# Shaping a nanobody against a bacterial DUF4160 protein

The surface this nanobody covers on its target, a bacterial DUF4160 domain-containing protein, takes in the start of the chain, neighboring strands and loops, and one face of a helix. Nonpolar side chains lie close to charged ones across it.

Target sequence: MPSLLRWRGYRFFFYSADGWEPPHIHVVKDGKEAKIWLNDLNLAINLGYSAKELNEIIRKTREERDIFLEAWHDYFAN

Starting nanobody: QVQLVETGGGLVQPGGSLRLSCTASGFTNNIHEMNWVRQAPGKGLEWLSGILWGHGLISYADSVKGRFTISRDNAKNTLYLQMNSLQPDDTAVYFCAREGEDSRSPYELEGYYWGQGTQVTVSS

Predicted complex (target, then binder):
Amino acid sequence: MPSLLRWRGYRFFFYSADGWEPPHIHVVKDGKEAKIWLNDLNLAINLGYSAKELNEIIRKTREERDIFLEAWHDYFAN
Amino acid sequence: QVQLVETGGGLVQPGGSLRLSCTASGFTNNIHEMNWVRQAPGKGLEWLSGILWGHGLISYADSVKGRFTISRDNAKNTLYLQMNSLQPDDTAVYFCAREGEDSRSPYELEGYYWGQGTQVTVSS
């Protein structure tokens, strides 16, 4: 499962087994987890993050979206 | 065989600088984050910095932000860590590490590849 970024204690990654799904990113910190669809930045899962934490995570995901999508497609394209 | 080899450690006075190198070989892709990690005497592992090999995305631990700079040279397949303003509590073995392709959990270090480490000692 490729880790793409560690930022403010958050770890951004995707699972190797998830290539059949639309592109997305998992974000973990301190036992909390979120899943965010990369095409539209909609939240798929929130396990324990506050609204403030989610806003921070989504803002960073938007900032890096093109790089995360490129990494996803490079990993699963072949 | 995947291999990571660190060099560049040594003895330096407080306030000094060192540049560490990590040469990587045997990887089949460059999507995975490459990392610098250190272990001070008698302490656990501390993640310091990461760079997404093929895309250049960079991150730092708060403890080293502003003092350490990660970079890469794709032609030499080499990762660097420039360490400035070194203090005695930076004394540690410094490792280059890469997450494996088949990691089984986001919460485990299982499947990480590590170099042998390079000793950095900051002392008068």

Numbering runs sequentially along each chain, with no antibody scheme, and all mutations are in the binder. The structures here are computed, so every effect on binding is a prediction rather than a measurement. The starting design has no reliable placement on the target, which leaves its contacts unknown.

## 1. Positions 33, 55 and 59

What happens when E33->W/H55->V/S59->W replaces three polar residues in CDR1 and CDR2 with hydrophobic ones?

The candidate is predicted to impair binding and is set aside. It has no dependable pose either, so contacts cannot tell us which mutation is responsible.

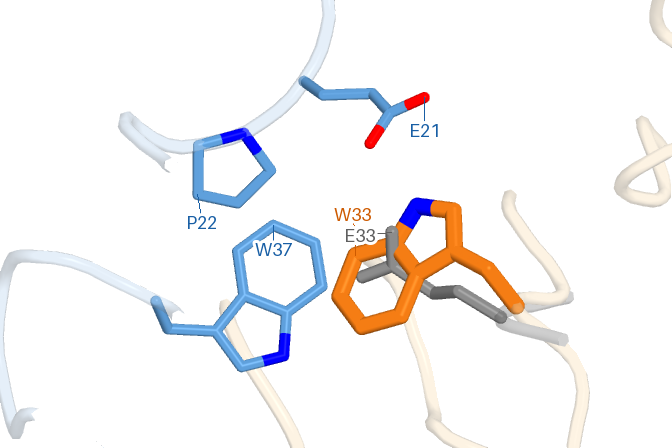
E33->W near target E21, P22 and W37, with the old binder laid onto the new pose, the old side chain gray, the new one orange and target residues blue. Each close-up shows one of several predicted models, with close polar atoms joined by dashes; the text counts only contacts that most of the models share.

## 2. Position 57

How does the starting design respond to L57->W, which trades a CDR2 leucine for a broad indole ring?

This mutation is predicted to be deleterious, and leucine stays. The ring may be too bulky, though the placement is too uncertain to show a clash.

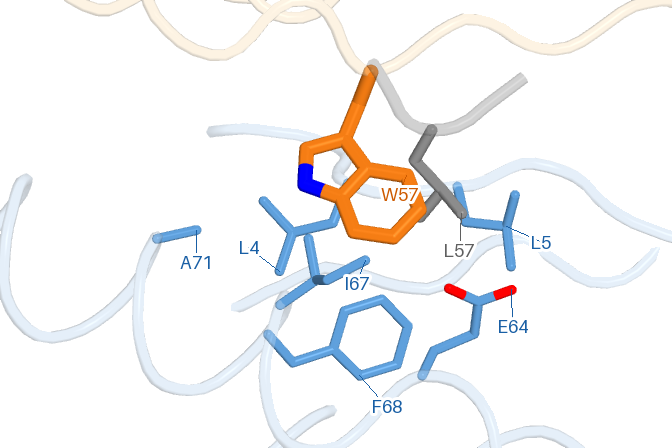
L57->W with target L4, L5, E64, I67, F68 and A71.

## 3. Position 52

Does L52->I matter, when it only moves a side-chain branch closer to the CDR2 backbone?

It is predicted to impair binding and is dropped. Size and hydrophobicity hardly change, which suggests that shape matters here, but there are no reliable contacts to confirm it.

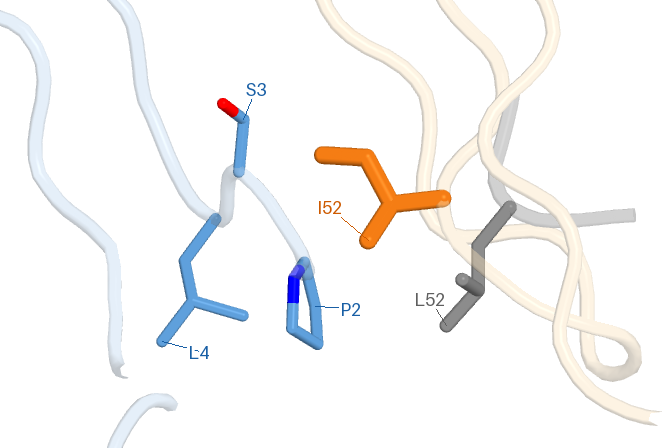
L52->I beside target P2, S3 and L4, with the old binder laid onto the new pose.

## 4. Positions 52, 59 and 100

What if that isoleucine comes with a positive charge in CDR2 and an amide in place of a CDR3 glycine, as L52->I/S59->R/G100->N?

Compared with the start, the combination is predicted to be deleterious. Its pose is unresolved, and since L52->I is unfavorable alone, we learn little about the other two mutations.

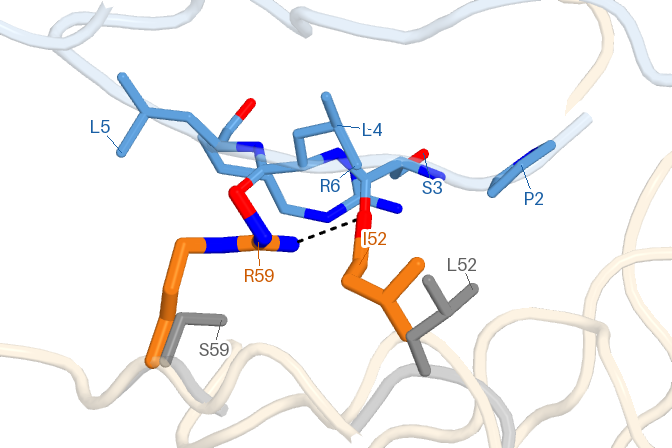
S59->R and L52->I near target P2 through R6, with the old binder laid onto the new pose.

## 5. Position 52

Suppose L52->A cuts the leucine down to a methyl group: what follows?

Impaired binding is predicted. With both alanine and isoleucine faring worse, leucine's reach and shape may each count, although no settled pose shows how.

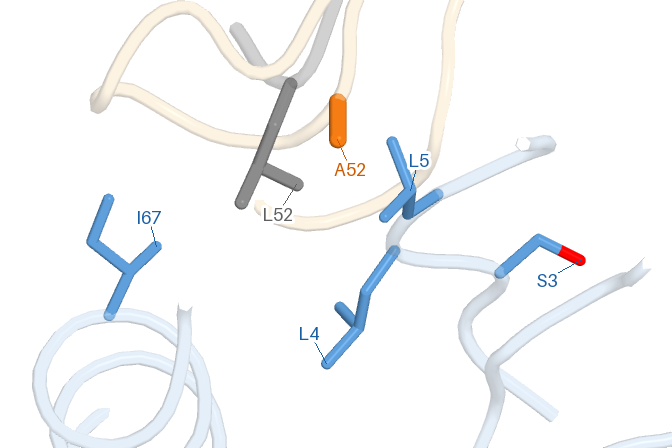
L52->A with target S3, L4, L5 and I67.

## 6. Positions 57 and 105

What do you expect from L57->Y/S105->D, which puts a phenol ring in CDR2 and an acid in CDR3?

The pair is predicted to be deleterious, and its placement is unclear. A dislike of large rings at position 57 would fit the tryptophan result too, but the aspartate could be the cause.

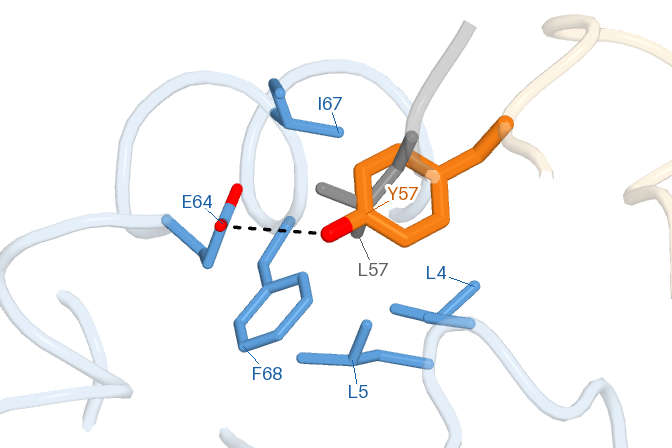
L57->Y among target L4, L5, E64, I67 and F68.

## 7. Positions 58 and 99

How does I58->V/E99->R fare, shortening a CDR2 side chain while reversing a CDR3 charge?

It is predicted to impair binding relative to the start. Charge reversal is the more drastic chemistry, but without a trustworthy pose or separate variants we cannot assign blame.

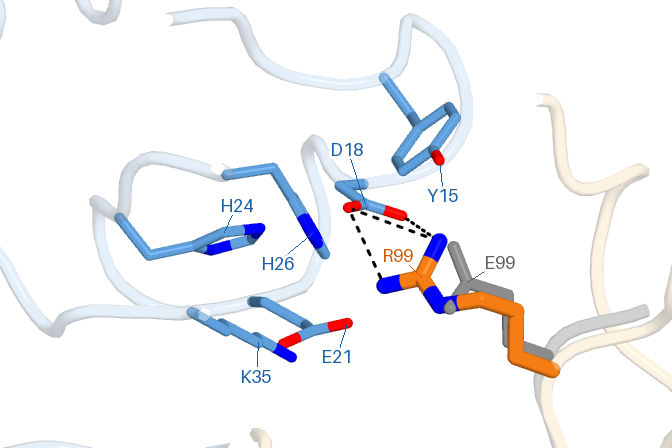
E99->R near target Y15, D18, E21 and H24, with the old binder laid onto the new pose.

## 8. Positions 31, 58 and 105

I31->F/I58->P/S105->W adds aromatic side chains to CDR1 and CDR3 and a proline to CDR2. Which way does the prediction move?

These mutations are predicted to be deleterious together. Proline restricts the backbone and the rings need room, so either could be costly; no dependable contacts settle the matter.

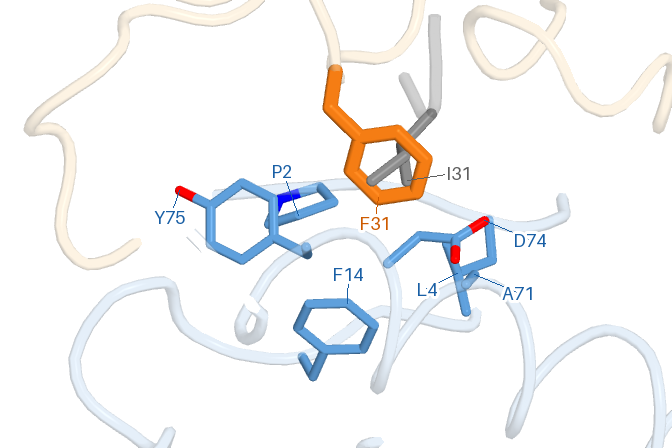
I31->F with target P2, L4, F14, A71, D74 and Y75.

## 9. Position 103

What does S103->F do by exchanging a small CDR3 hydroxyl for a phenyl ring?

The exchange is predicted to impair binding, so serine remains. The pose is too uncertain to offer an explanation.

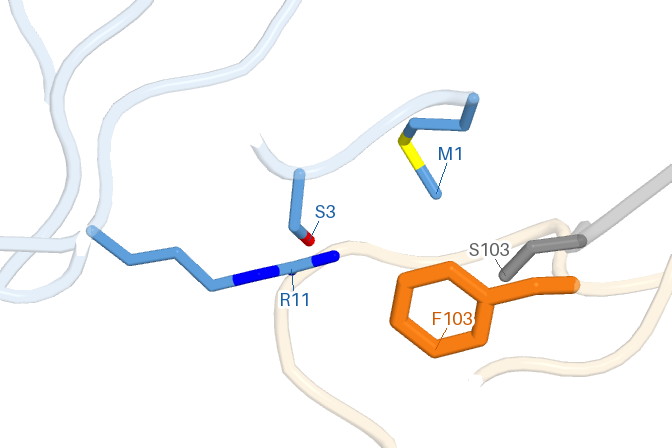
S103->F beside target M1, S3 and R11.

## 10. Position 33

E33->D keeps the negative charge in CDR1 on a shorter side chain. Does the length make a difference?

Shortening is predicted to be deleterious. Reach may matter at this position, a tentative inference while the nanobody's placement is unknown.

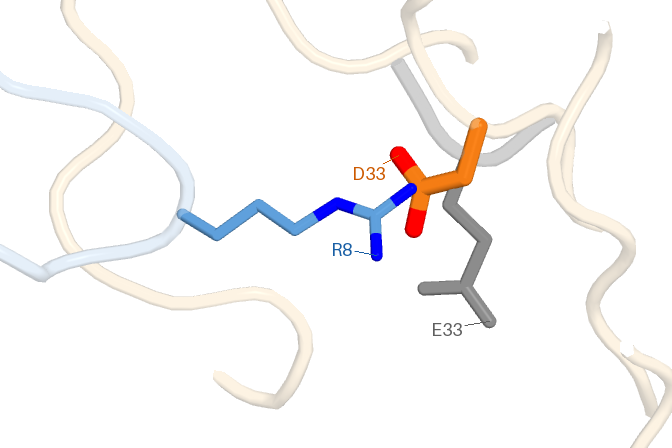
E33->D near target R8, with the old binder laid onto the new pose.

## 11. Position 112

What is the effect of removing just a hydroxyl from CDR3 with Y112->F?

The mutation is predicted to impair binding and is not kept. With no reliable pose, we cannot tell whether the hydroxyl serves the interface or the loop itself.

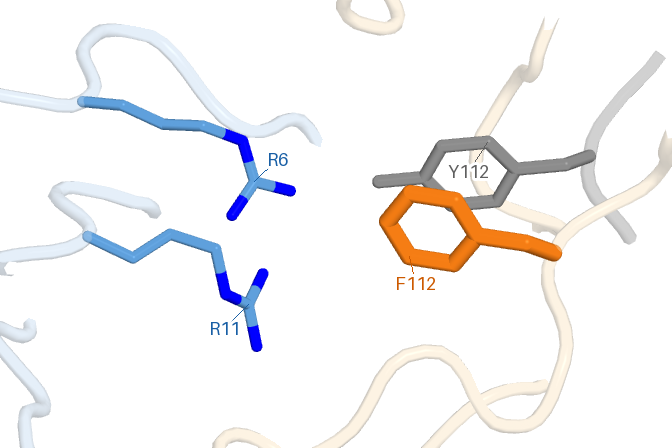
Y112->F with target R6 and R11.

## 12. Positions 32, 101 and 109

How does H32->Y/E101->D/L109->F compare, with a larger ring in CDR1 and both a shorter acid and a new ring in CDR3?

It is predicted to be roughly neutral, and the pose stays unresolved. The effects may be small or may cancel. The start remains the best design so far.

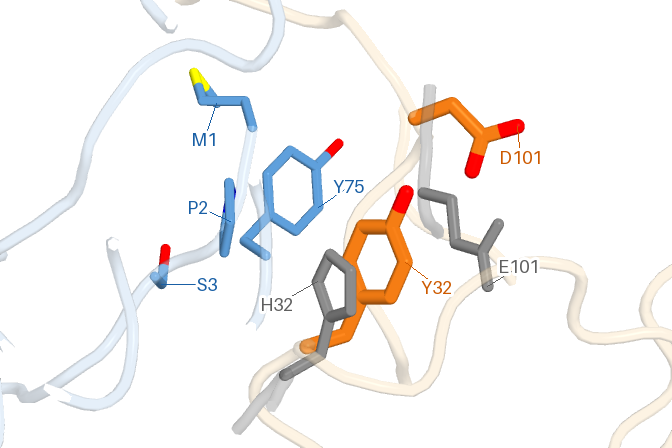
H32->Y and E101->D near target M1, P2, S3 and Y75.

## 13. Position 55

What about H55->F, which replaces a polar CDR2 ring, whose contacts are unknown, with a nonpolar one?

This is predicted to improve binding, and the candidate becomes the best design so far. The nanobody now takes a credible pose, with F55 against I67, E70 and A71 on the target helix. Phenylalanine probably suits the nonpolar patch formed by isoleucine, alanine and the carbon stem of glutamate.

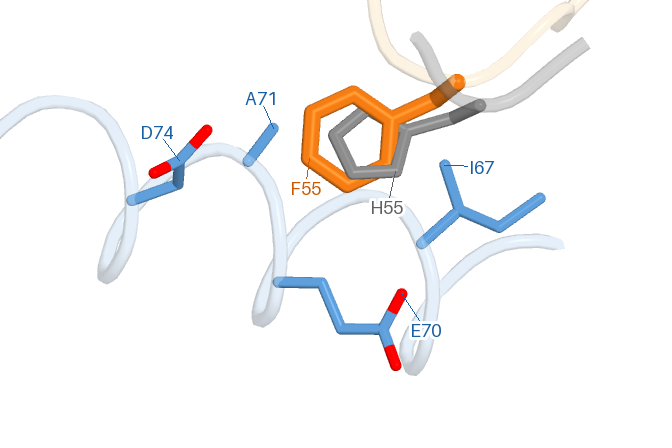
H55->F with target I67, E70, A71 and D74.

## 14. Position 104

In CDR3, R104 only grazes target M1. What happens when R104->P removes its charge and constrains the loop?

The predicted effect is about neutral, and arginine stays. Proline also just brushes M1. Elsewhere, binder S59, P106 and Y107 lose their packing against target R6, V28 and G31, respectively; the contacts do not explain why this costs so little.

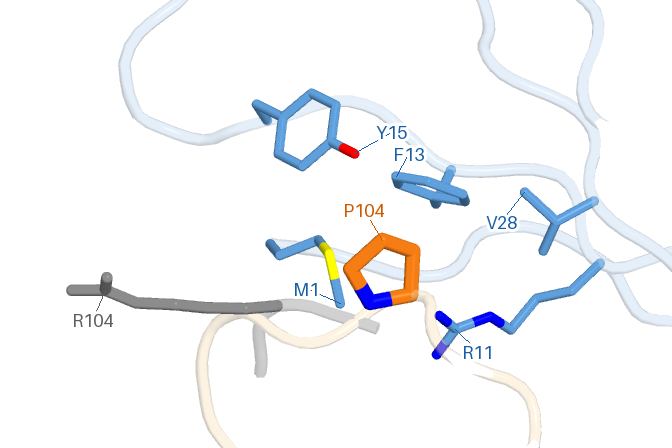
R104->P near target M1, R11, F13, Y15 and V28, with the old binder laid onto the new pose.

## 15. Positions 31 and 33

In CDR1, I31 rests against target D74 and Y75, while E33 lies against target S3 and forms a salt bridge with R6. How does I31->V/E33->M fare, with one side chain smaller and the other uncharged?

The pair is predicted to improve binding greatly, and both mutations are carried forward. V31 keeps isoleucine's partners and adds target P2 and A71, and M33 lies along target S3, L5 and R6. Binder F55 also gains contact with target D74, and binder L57 with target E64.

Valine may let the loop sit closer, while flexible methionine may cover the strand without the cost of stripping water from a charge. That could outweigh the lost salt bridge, though neither mutation is tested alone.

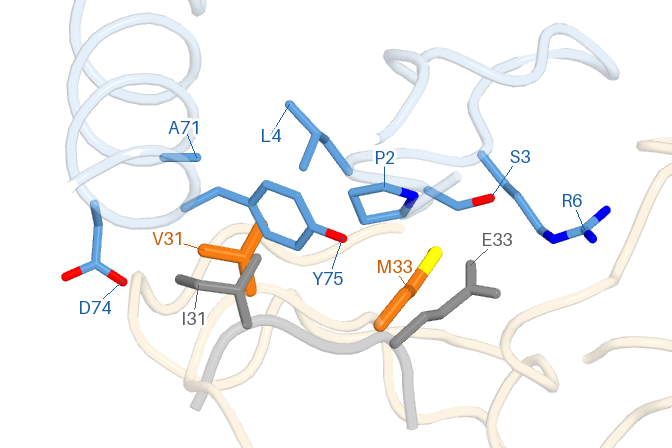
I31->V and E33->M with target P2, S3, L4, R6, A71, D74 and Y75.

## 16. Position 111

G111 in CDR3 makes no lasting contact with the target. What comes of giving it a large side chain through G111->Y?

The mutation is predicted to be beneficial and joins the best design so far. Y111 only skims target R6. Binder Y107 gains a hydrogen bond to target E33, while binder E99 loses its salt bridge to target R11 and binder P106 its packing on target V28. So light a direct contact hardly explains the gain; replacing flexible glycine may instead alter how CDR3 sits.

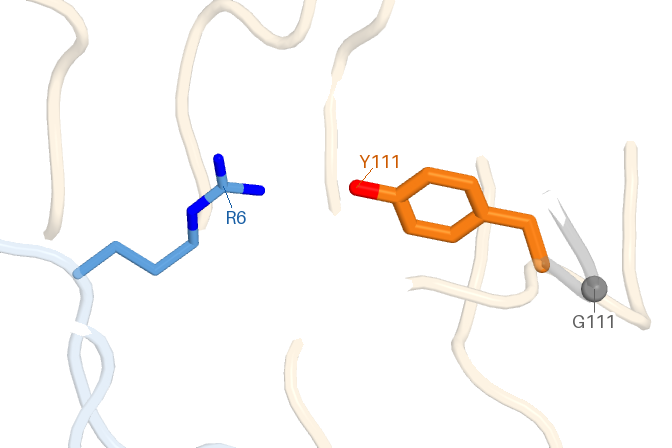
G111->Y beside target R6.

## 17. Positions 33 and 55

Binder M33 now covers target S3, L4 and L5, and binder F55 meets target E70, A71 and D74. What does M33->E/F55->H do by restoring the starting residues in this setting?

It is predicted to be strongly deleterious and is rejected. Binder E33 hydrogen-bonds to target S3 and still touches L5, but no longer L4. H55 keeps the helix contacts and adds a hydrogen bond to target D74. Binder E99 regains its salt bridge to target R11, yet binder P106 loses its hold on target R11 and F13, and binder Y107 comes off target V28.

The new polar bonds probably fail to repay the cost of burying polar groups. This agrees with candidates 13 and 15, without showing each mutation's share.

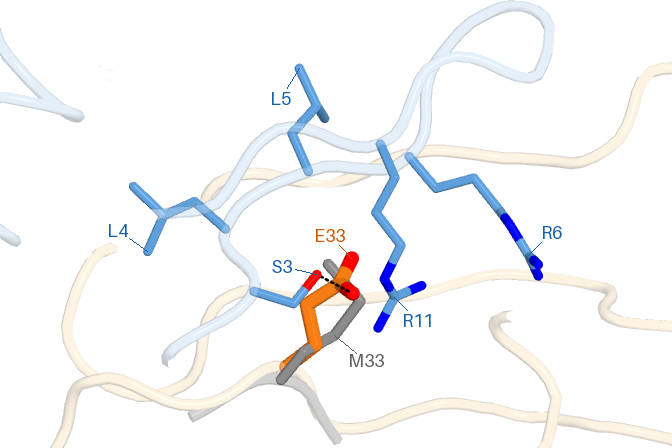
M33->E with target S3, L4, L5, R6 and R11.

## 18. Position 59

S59 in CDR2 sits against target R6 and hydrogen-bonds to its backbone. What do you predict for S59->F?

This mutation is predicted to impair binding severely, so serine is retained. The nanobody no longer has a reliable pose. Phenylalanine lacks the hydroxyl and probably cannot fit so near the target backbone. Bulky tryptophan and arginine here also belong to unfavorable candidates, although alongside other mutations.

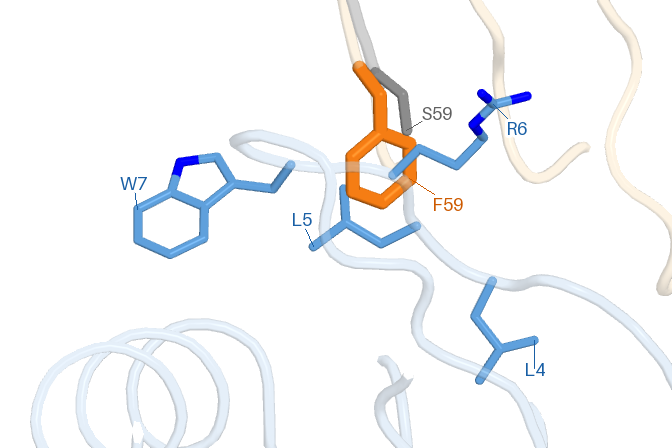
S59->F near target L4, L5, R6 and W7, with the variant laid onto the earlier design's pose.

## 19. Positions 30, 58 and 107

Binder N30 in CDR1 scarcely reaches target D74, and I58 in CDR2 just brushes target L5. In CDR3, Y107 leans on target V28 and G31 and hydrogen-bonds to target E33. Where does N30->T/I58->E/Y107->F leave us?

The combination is predicted to improve binding, and all three mutations are kept. T30 hydrogen-bonds to target D74, E58 remains at the fringe of target L5, and F107 keeps the ring's packing without the hydrogen bond. Binder F55 regains target I67, while binder L57 loses target F68. Threonine may place its hydroxyl well for the aspartate, but no single mutation can be credited.

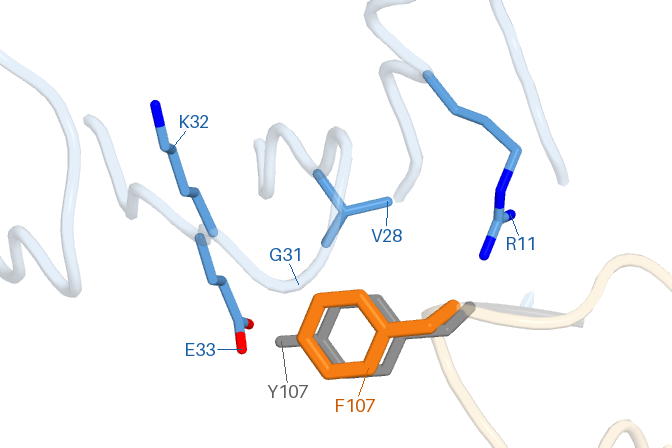
Y107->F with target R11, V28, G31, K32 and E33.

## What this target wants from a binder

Candidate 19 is the best overall. It carries N30->T/I31->V/E33->M/H55->F/I58->E/Y107->F/G111->Y and is predicted to bind far better than the start, with a confidently modeled interface.

Final nanobody: QVQLVETGGGLVQPGGSLRLSCTASGFTNTVHMMNWVRQAPGKGLEWLSGILWGFGLESYADSVKGRFTISRDNAKNTLYLQMNSLQPDDTAVYFCAREGEDSRSPFELEYYYWGQGTQVTVSS

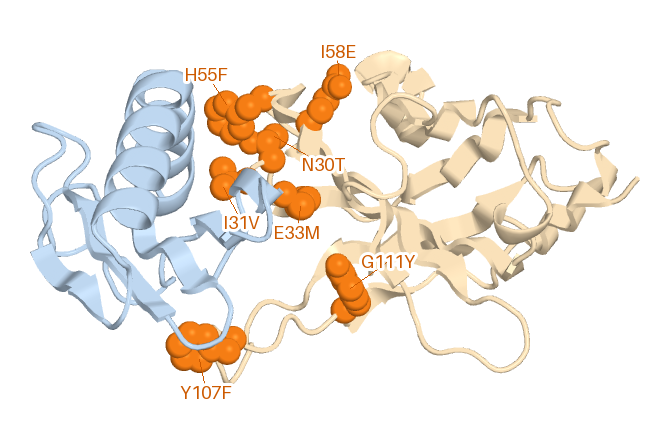
The whole final complex, with the target pale blue, the binder pale orange and side chains that differ from the start as orange spheres.

The predictions favor well-fitted nonpolar side chains across the target's first strand and the helix. Compact V31 on the binder meets target P2, A71, D74 and Y75, flexible M33 follows target S3 to L5, and aromatic F55 covers target I67, E70, A71 and D74. Leucine is favored at binder positions 52, against target L4, and 57, against target L5 and I67.

Around these, the best model places polar partners: binder T30 bonds to target D74, small S59 to the backbone of target R6, E99 to target S3, and Y111, in this final pose, to target R6. Framework W47 also rests on that arginine. CDR3 extends the interface with S103 on target M1, P106 at target R11 and F13, F107 on target V28 and G31, and L109 on target R11.

The predictions argue against bulk at binder position 59, an acid at 33, histidine at 55, large rings at 57 or 103, shrinking or rebranching L52, and removing the hydroxyl of Y112. At positions 33 and 55, they favor nonpolar coverage even at the price of a salt bridge or hydrogen bond.